Biochemist: What is the target, and what are we starting from?

Structural biologist: It is the protein component of ribonuclease P, the enzyme that trims precursor tRNAs, from Oceanospirillales. The binder is a 93-residue minibinder. All structures and binding outcomes here are computed, not measured.

Biochemist: The target sequence is: MPEQTDREPLAAASERPGSQRFQRSRRLLTASDFNRVFEQASTRAGTAELFLLAAPTEAPDARIGFIVARKHVRRAVKRNMLKRIVRENFRTLDADYPPLDIIVMARKGADRLSRPQVHEAIRHLLHKLRRRYNQAG

The starting binder is: EDEFEEVELDDISDFDVAVAFGAKEGAHGWVLLFDKDDNLYIISIKGVSSKEEALEILDKHGVVKDYEKIEEVAEKLEKKNPNIKVRKFSLED

What is the site like?

Structural biologist: It spans helix, strand and loop. Target Phe34, Phe38, Phe51, Leu53 and Met105 offer nonpolar surface, with basic residues such as Arg44, Lys71 and Arg107 alongside. Each round changes the best binder so far, which we call the template.

Biochemist: Categorise the first round, p.Asp2Glu, p.Glu3Leu and p.Asp93Arg: affinity-enhancing, reducing or neutral?

Structural biologist: Predicted to be affinity-neutral, so the template stays. Binder Glu2 finds no lasting partner, and Leu3 only grazes target Leu29, where Glu3 rested. Binder Arg93 trades a backbone hydrogen bond to target Arg44 for contact with Ala48, near the like-charged Arg107. A new salt bridge from binder Glu92 to target Arg44 may compensate.

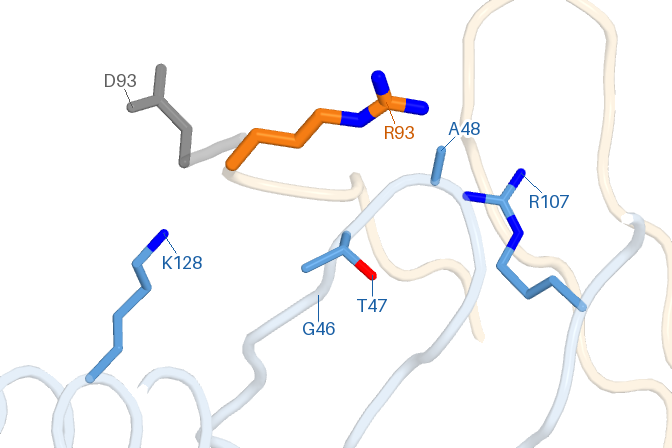
Binder p.Asp93Arg, with the old side chain in gray overlaid on the new pose, the new one in orange, and target residues including Ala48 and Arg107 in blue. In every panel, a dashed line is a polar contact in that particular model; a bond that most other predictions lack is treated as absent in the text.

Biochemist: Would you expect p.Lys24Met, p.Asp38Gly and p.Ser44Phe to loosen the hold?

Structural biologist: No, the predicted hold tightens, and this becomes the template. Binder Met24 meets target Asn35, where lysine had no stable contact. Binder Phe44 lies against target Phe38 and Glu39, whereas serine only brushed Asn35. Binder Gly38 gives up a salt bridge to target Arg107, and the pose shifts. Added packing plausibly outweighs that loss, though no change is isolated.

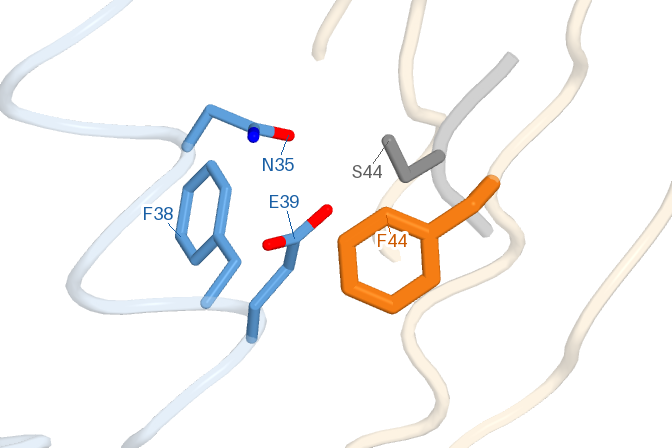
Binder p.Ser44Phe beside target Asn35, Phe38 and Glu39.

Biochemist: Tell me whether p.Asp14Tyr, p.Leu32Met and p.Arg87His leave binding better or worse.

Structural biologist: Far worse in the prediction, with no reliable placement of the binder. In the template, binder Asp14 has no steady partner, Leu32 touches target Phe38, and binder Arg87 hydrogen-bonds to the target backbone at Phe38, Glu39 and Ala41. Histidine may be too short to do that.

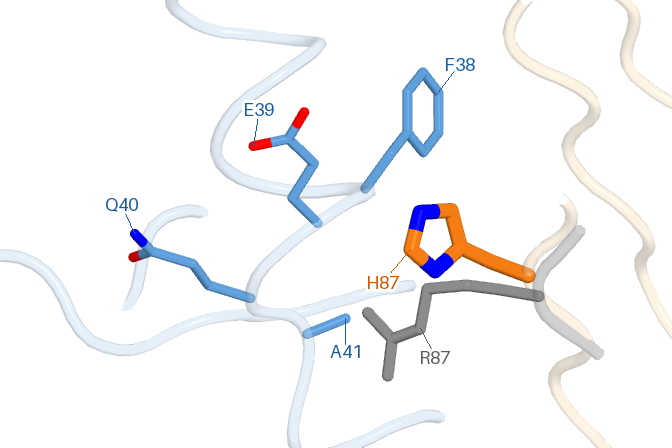
Binder p.Arg87His with target Phe38 through Ala41.

Biochemist: How would you categorise p.Ser13Asp with p.Arg87Asp?

Structural biologist: Strongly affinity-reducing, as modelled. Binder position 13 goes from brushing target Lys71 to a backbone hydrogen bond with it, but binder Asp87 loses arginine's bonds. A carboxylate cannot donate hydrogen bonds to backbone carbonyls, which probably matters here.

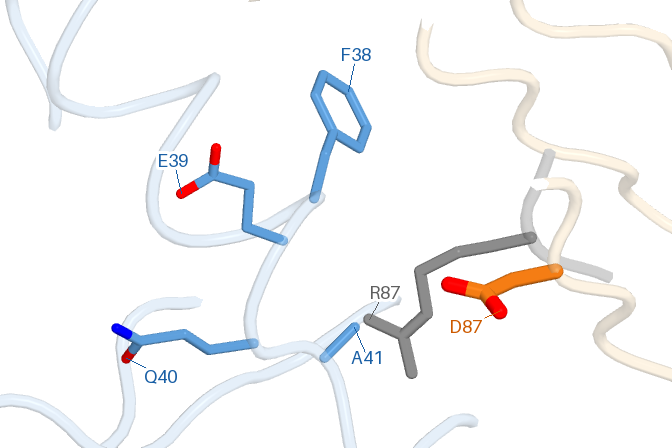
Binder p.Arg87Asp with target Phe38 through Ala41.

Biochemist: Would p.Leu32Glu, p.Phe34Arg and p.Phe89Val loosen the hold?

Structural biologist: Yes, the predicted hold loosens greatly, and no trustworthy pose emerges. The original binder residues cover target Phe38 (from Leu32), Phe51, Met105 and Arg107 (from Phe34), and Ala41 and Leu53 (from Phe89). Introducing charges and shrinking a side chain probably spoils this largely nonpolar face.

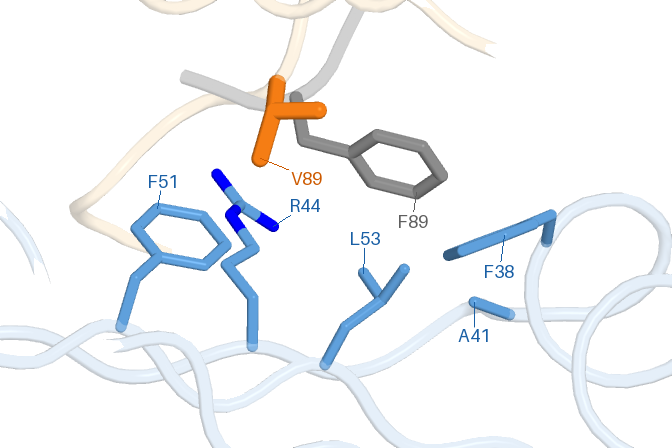
Binder p.Phe89Val, overlaid on the template's pose, with target Ala41, Phe51 and Leu53.

Biochemist: Is binding better or worse with p.Ala18Val and p.Glu92Asp?

Structural biologist: Neither; computed binding looks about equal, so we keep the template. Binder Val18 rests on target Ala69, where alanine skimmed His72, and binder position 92 stays marginal. The pose shifts, and gains elsewhere may offset binder Trp30 leaving target Phe34.

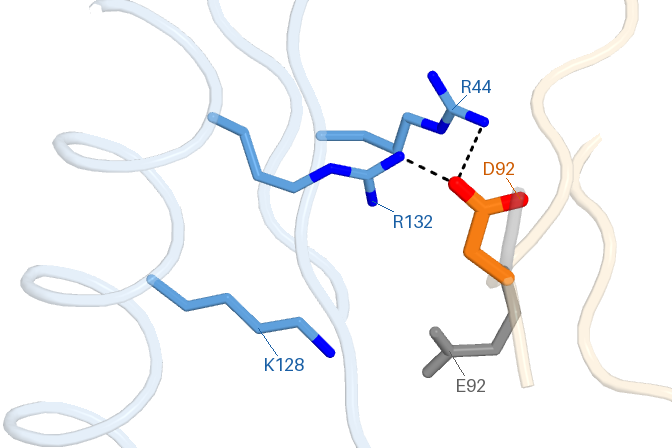
Binder p.Glu92Asp with target Arg44, Lys128 and Arg132.

Biochemist: Categorise p.Trp30Phe with p.Phe34Leu.

Structural biologist: Predicted to be strongly affinity-reducing. Binder Trp30 spans target Phe34, Asn35 and Phe38, but phenylalanine keeps only Phe38. Binder Leu34 retains target Arg107 while losing Phe51 and Met105, and the pose moves. Both replacements are hydrophobic, so size and shape seem to count too.

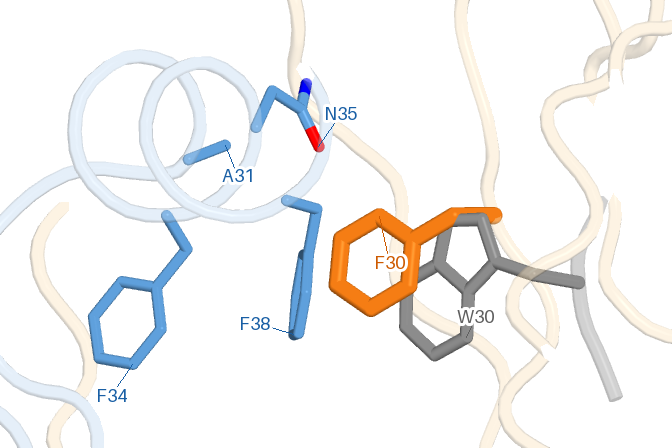
Binder p.Trp30Phe with target Ala31, Phe34, Asn35 and Phe38.

Biochemist: Would you expect p.Asp2Leu and p.Val7Phe to weaken the grip?

Structural biologist: No, the expected grip is about unchanged, and the template stands. Binder Leu2 forfeits a salt bridge to target Arg27, suggesting that bridge is dispensable. The pose shifts, but neither valine nor phenylalanine at binder position 7 engages the target consistently.

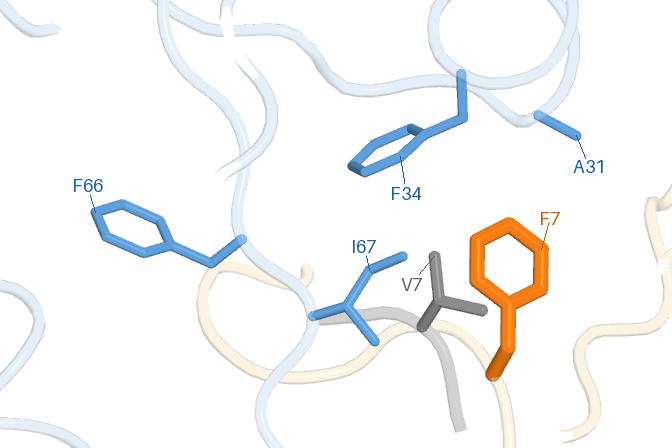
Binder p.Val7Phe with target Ala31, Phe34, Phe66 and Ile67.

Biochemist: Do p.Phe44Tyr and p.Leu91Tyr leave binding better or worse?

Structural biologist: Worse, by prediction. Binder Tyr44 keeps phenylalanine's packing against target Phe38 and Glu39 and adds hydrogen bonds to their backbone. Binder Tyr91 adds target Thr47 to leucine's Gly46 and Phe51. These contacts do not explain the decline.

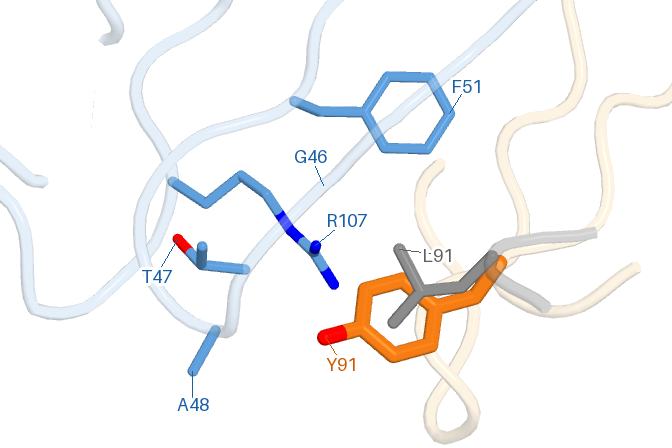
Binder p.Leu91Tyr with target Gly46, Thr47 and Phe51.

Biochemist: Which category fits p.Arg87Tyr alone?

Structural biologist: Strongly affinity-reducing in the prediction, with no dependable pose. This isolates binder Arg87. Its guanidinium can donate hydrogen bonds to the target backbone at Phe38, Glu39 and Ala41 together, an arrangement tyrosine presumably cannot reproduce.

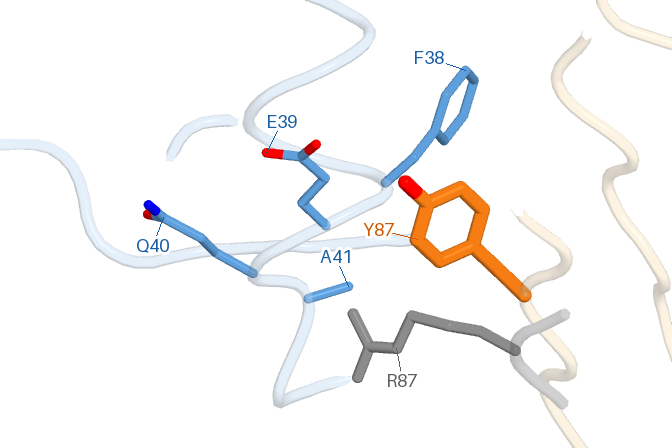
Binder p.Arg87Tyr with target Phe38 through Ala41.

Biochemist: Would p.Ser90Lys loosen the hold?

Structural biologist: No, the modelled hold is much the same, and serine stays. Either residue hydrogen-bonds to target Arg44 through the binder's backbone, which is probably why the side chain makes little difference.

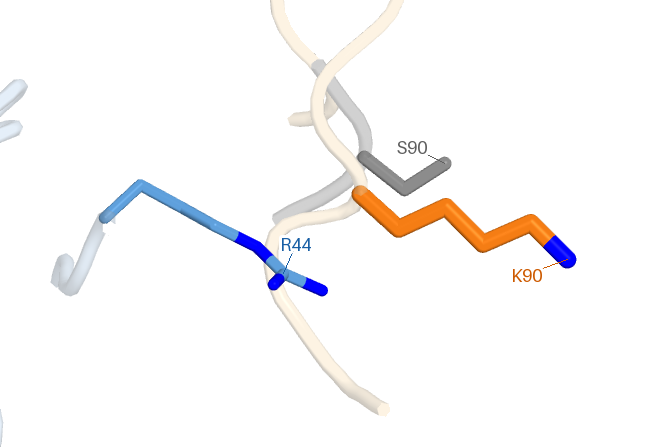
Binder p.Ser90Lys beside target Arg44.

Biochemist: Better or worse with p.Phe4Glu and p.Asp93Gln?

Structural biologist: Neither; predicted binding is about equal, so the template remains. Binder position 4 exchanges packing on target Ala31 and Phe34 for a salt bridge to the target's own Arg87, perhaps an even trade. Binder position 93 goes from grazing target Arg44 to grazing Arg132.

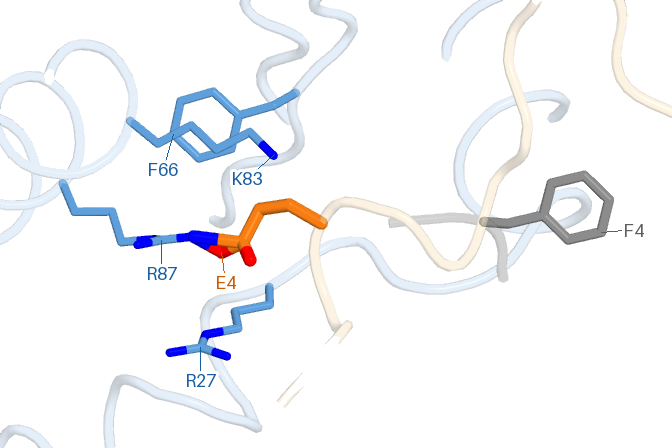
Binder p.Phe4Glu, with the old binder overlaid on the new pose, near target Arg27, Lys83 and Arg87.

Biochemist: Categorise p.Ala20Ser, p.Phe34Met and p.Glu92Asp.

Structural biologist: Computed to be strongly affinity-reducing. Binder Met34 keeps target Arg107 but loses Phe51 and Met105, as leucine did, and binder Trp30 slips off target Phe34. Binder positions 20 and 92 make little or no contact either way, so the missing ring is the likeliest cause.

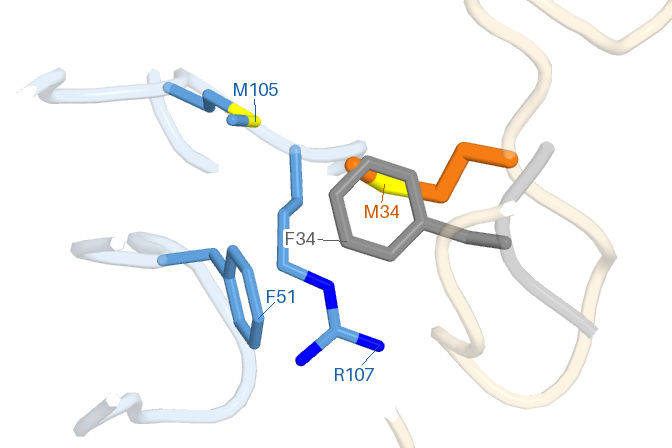
Binder p.Phe34Met with target Phe51, Met105 and Arg107.

Biochemist: Would you expect p.Phe4Leu, p.Phe44Tyr and p.Arg87Lys to loosen the hold?

Structural biologist: Yes, it is predicted to loosen. Binder Leu4 only skims target Phe34, where phenylalanine packed, and binder Tyr44 moves from target Phe38 and Glu39 to Asn35. Binder Lys87 keeps just the bond to target Glu39's backbone, suggesting that charge alone cannot replace arginine, although any of these changes could contribute.

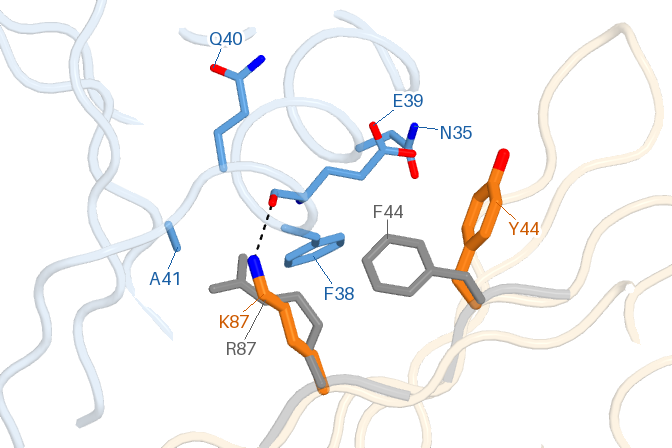
Binder p.Arg87Lys and p.Phe44Tyr with target Asn35 and Phe38 through Ala41.

Biochemist: Tell me whether p.Ser13Glu and p.Leu40Met bind better or worse than the template.

Structural biologist: Worse, as computed. Binder Glu13 makes a backbone hydrogen bond to target Lys71, which serine hardly reached. Binder Met40 adds target Leu53 to leucine's Phe51 and Met105. The contacts offer no clear reason for the loss.

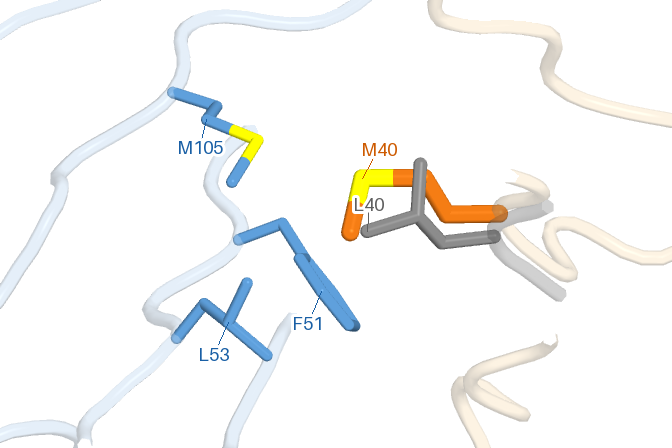
Binder p.Leu40Met with target Phe51, Leu53 and Met105.

Biochemist: How would you categorise p.His28Arg?

Structural biologist: Predicted to be affinity-enhancing, and it joins the template. Both histidine and arginine merely brush target Asn35, but binder Trp30 gains a hydrogen bond to the backbone of target Ala31. The benefit may therefore be indirect.

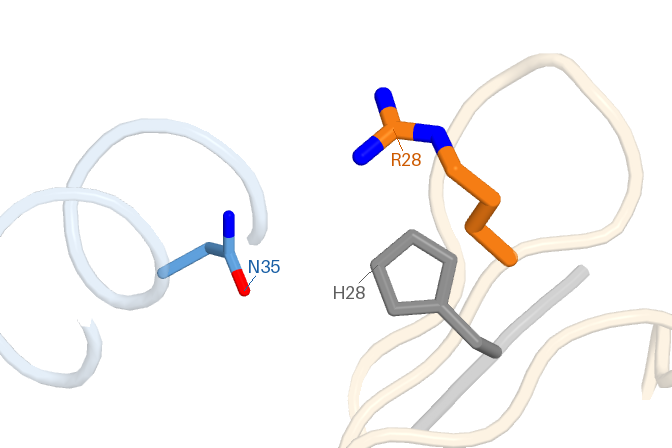
Binder p.His28Arg beside target Asn35.

Biochemist: Would p.Asp16Glu, p.Phe44Lys and p.Arg87Lys weaken the grip?

Structural biologist: Yes, the modelled grip weakens greatly. Binder position 16, formerly grazing target Lys71, gains a salt bridge to Arg107, and binder Lys44 gains one to target Glu39. But the aromatic packing on target Phe38 disappears, and binder Lys87 again bonds only to target Glu39. The new charge pairs apparently cannot repay those losses.

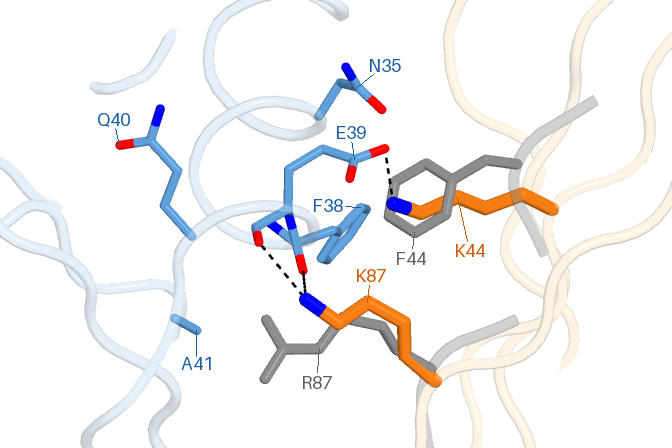
Binder p.Arg87Lys and p.Phe44Lys with target Asn35 and Phe38 through Ala41.

Biochemist: Do p.Leu91Trp and p.Glu92Asp leave binding better or worse?

Structural biologist: Better, by prediction, and both are kept. In the template, binder Leu91 only skims target Thr47 and Arg107; tryptophan lies across Gly46, Thr47, Ala48, Phe51 and Arg107. Binder position 92 has no stable partner before or after, so the broad indole is the likelier contributor, though it is not tried alone.

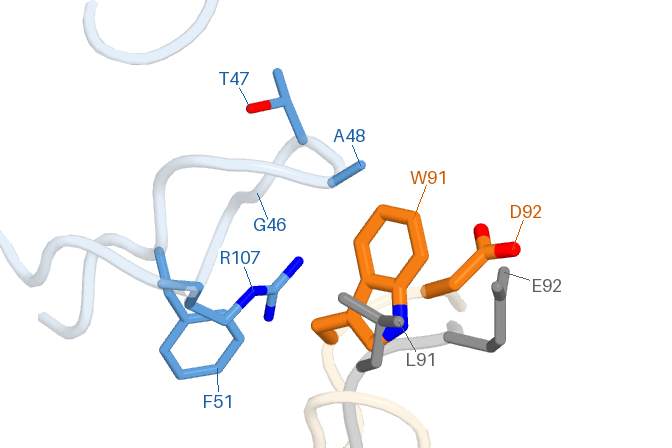
Binder p.Leu91Trp and p.Glu92Asp with target Gly46, Thr47, Ala48, Phe51 and Arg107.

Biochemist: Which design is best overall?

Structural biologist: That one, predicted to bind far better than the start, with a confidently modelled interface. It carries p.Lys24Met, p.His28Arg, p.Asp38Gly, p.Ser44Phe, p.Leu91Trp and p.Glu92Asp. Its sequence is: EDEFEEVELDDISDFDVAVAFGAMEGARGWVLLFDKDGNLYIIFIKGVSSKEEALEILDKHGVVKDYEKIEEVAEKLEKKNPNIKVRKFSWDD

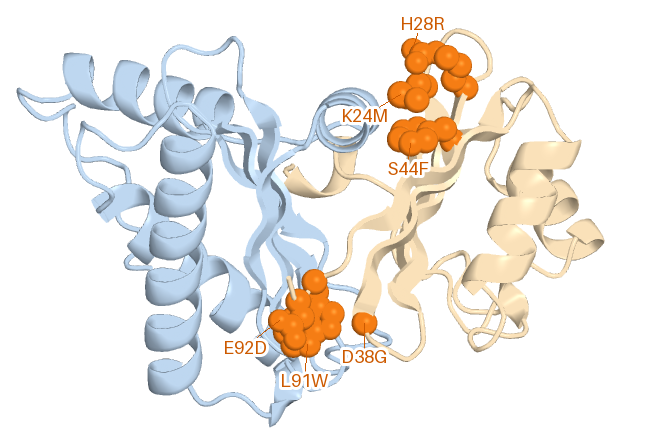
The whole final complex, with the target pale blue, the binder pale orange and side chains that differ from the start as orange spheres.

Biochemist: So what does this target want from a binder?

Structural biologist: The predictions favor arginine at binder position 87, bonding to the target backbone at Phe38, Glu39 and Ala41, beside a broad aromatic and aliphatic face. Binder Trp30, Leu32, Ile42 and Phe44 gather around target Phe38, with binder Met24 on nearby target Asn35. Binder Phe34, Leu40, Phe89 and Trp91 cover the target patch around Phe51, Leu53 and Met105. Arginine is also favored at binder position 28, while the changes tried at 2, 3, 90 and 93 seem to matter little.

The predictions argue against replacing binder Arg87, even with lysine. From combined changes, they also discourage shrinking the aromatics at 30, 34 and 89, putting charges at 32, 34 or 44, and using tyrosine at 44 or methionine at 40. They favor preserving the packing and the arginine's backbone bonds over adding salt bridges at their expense.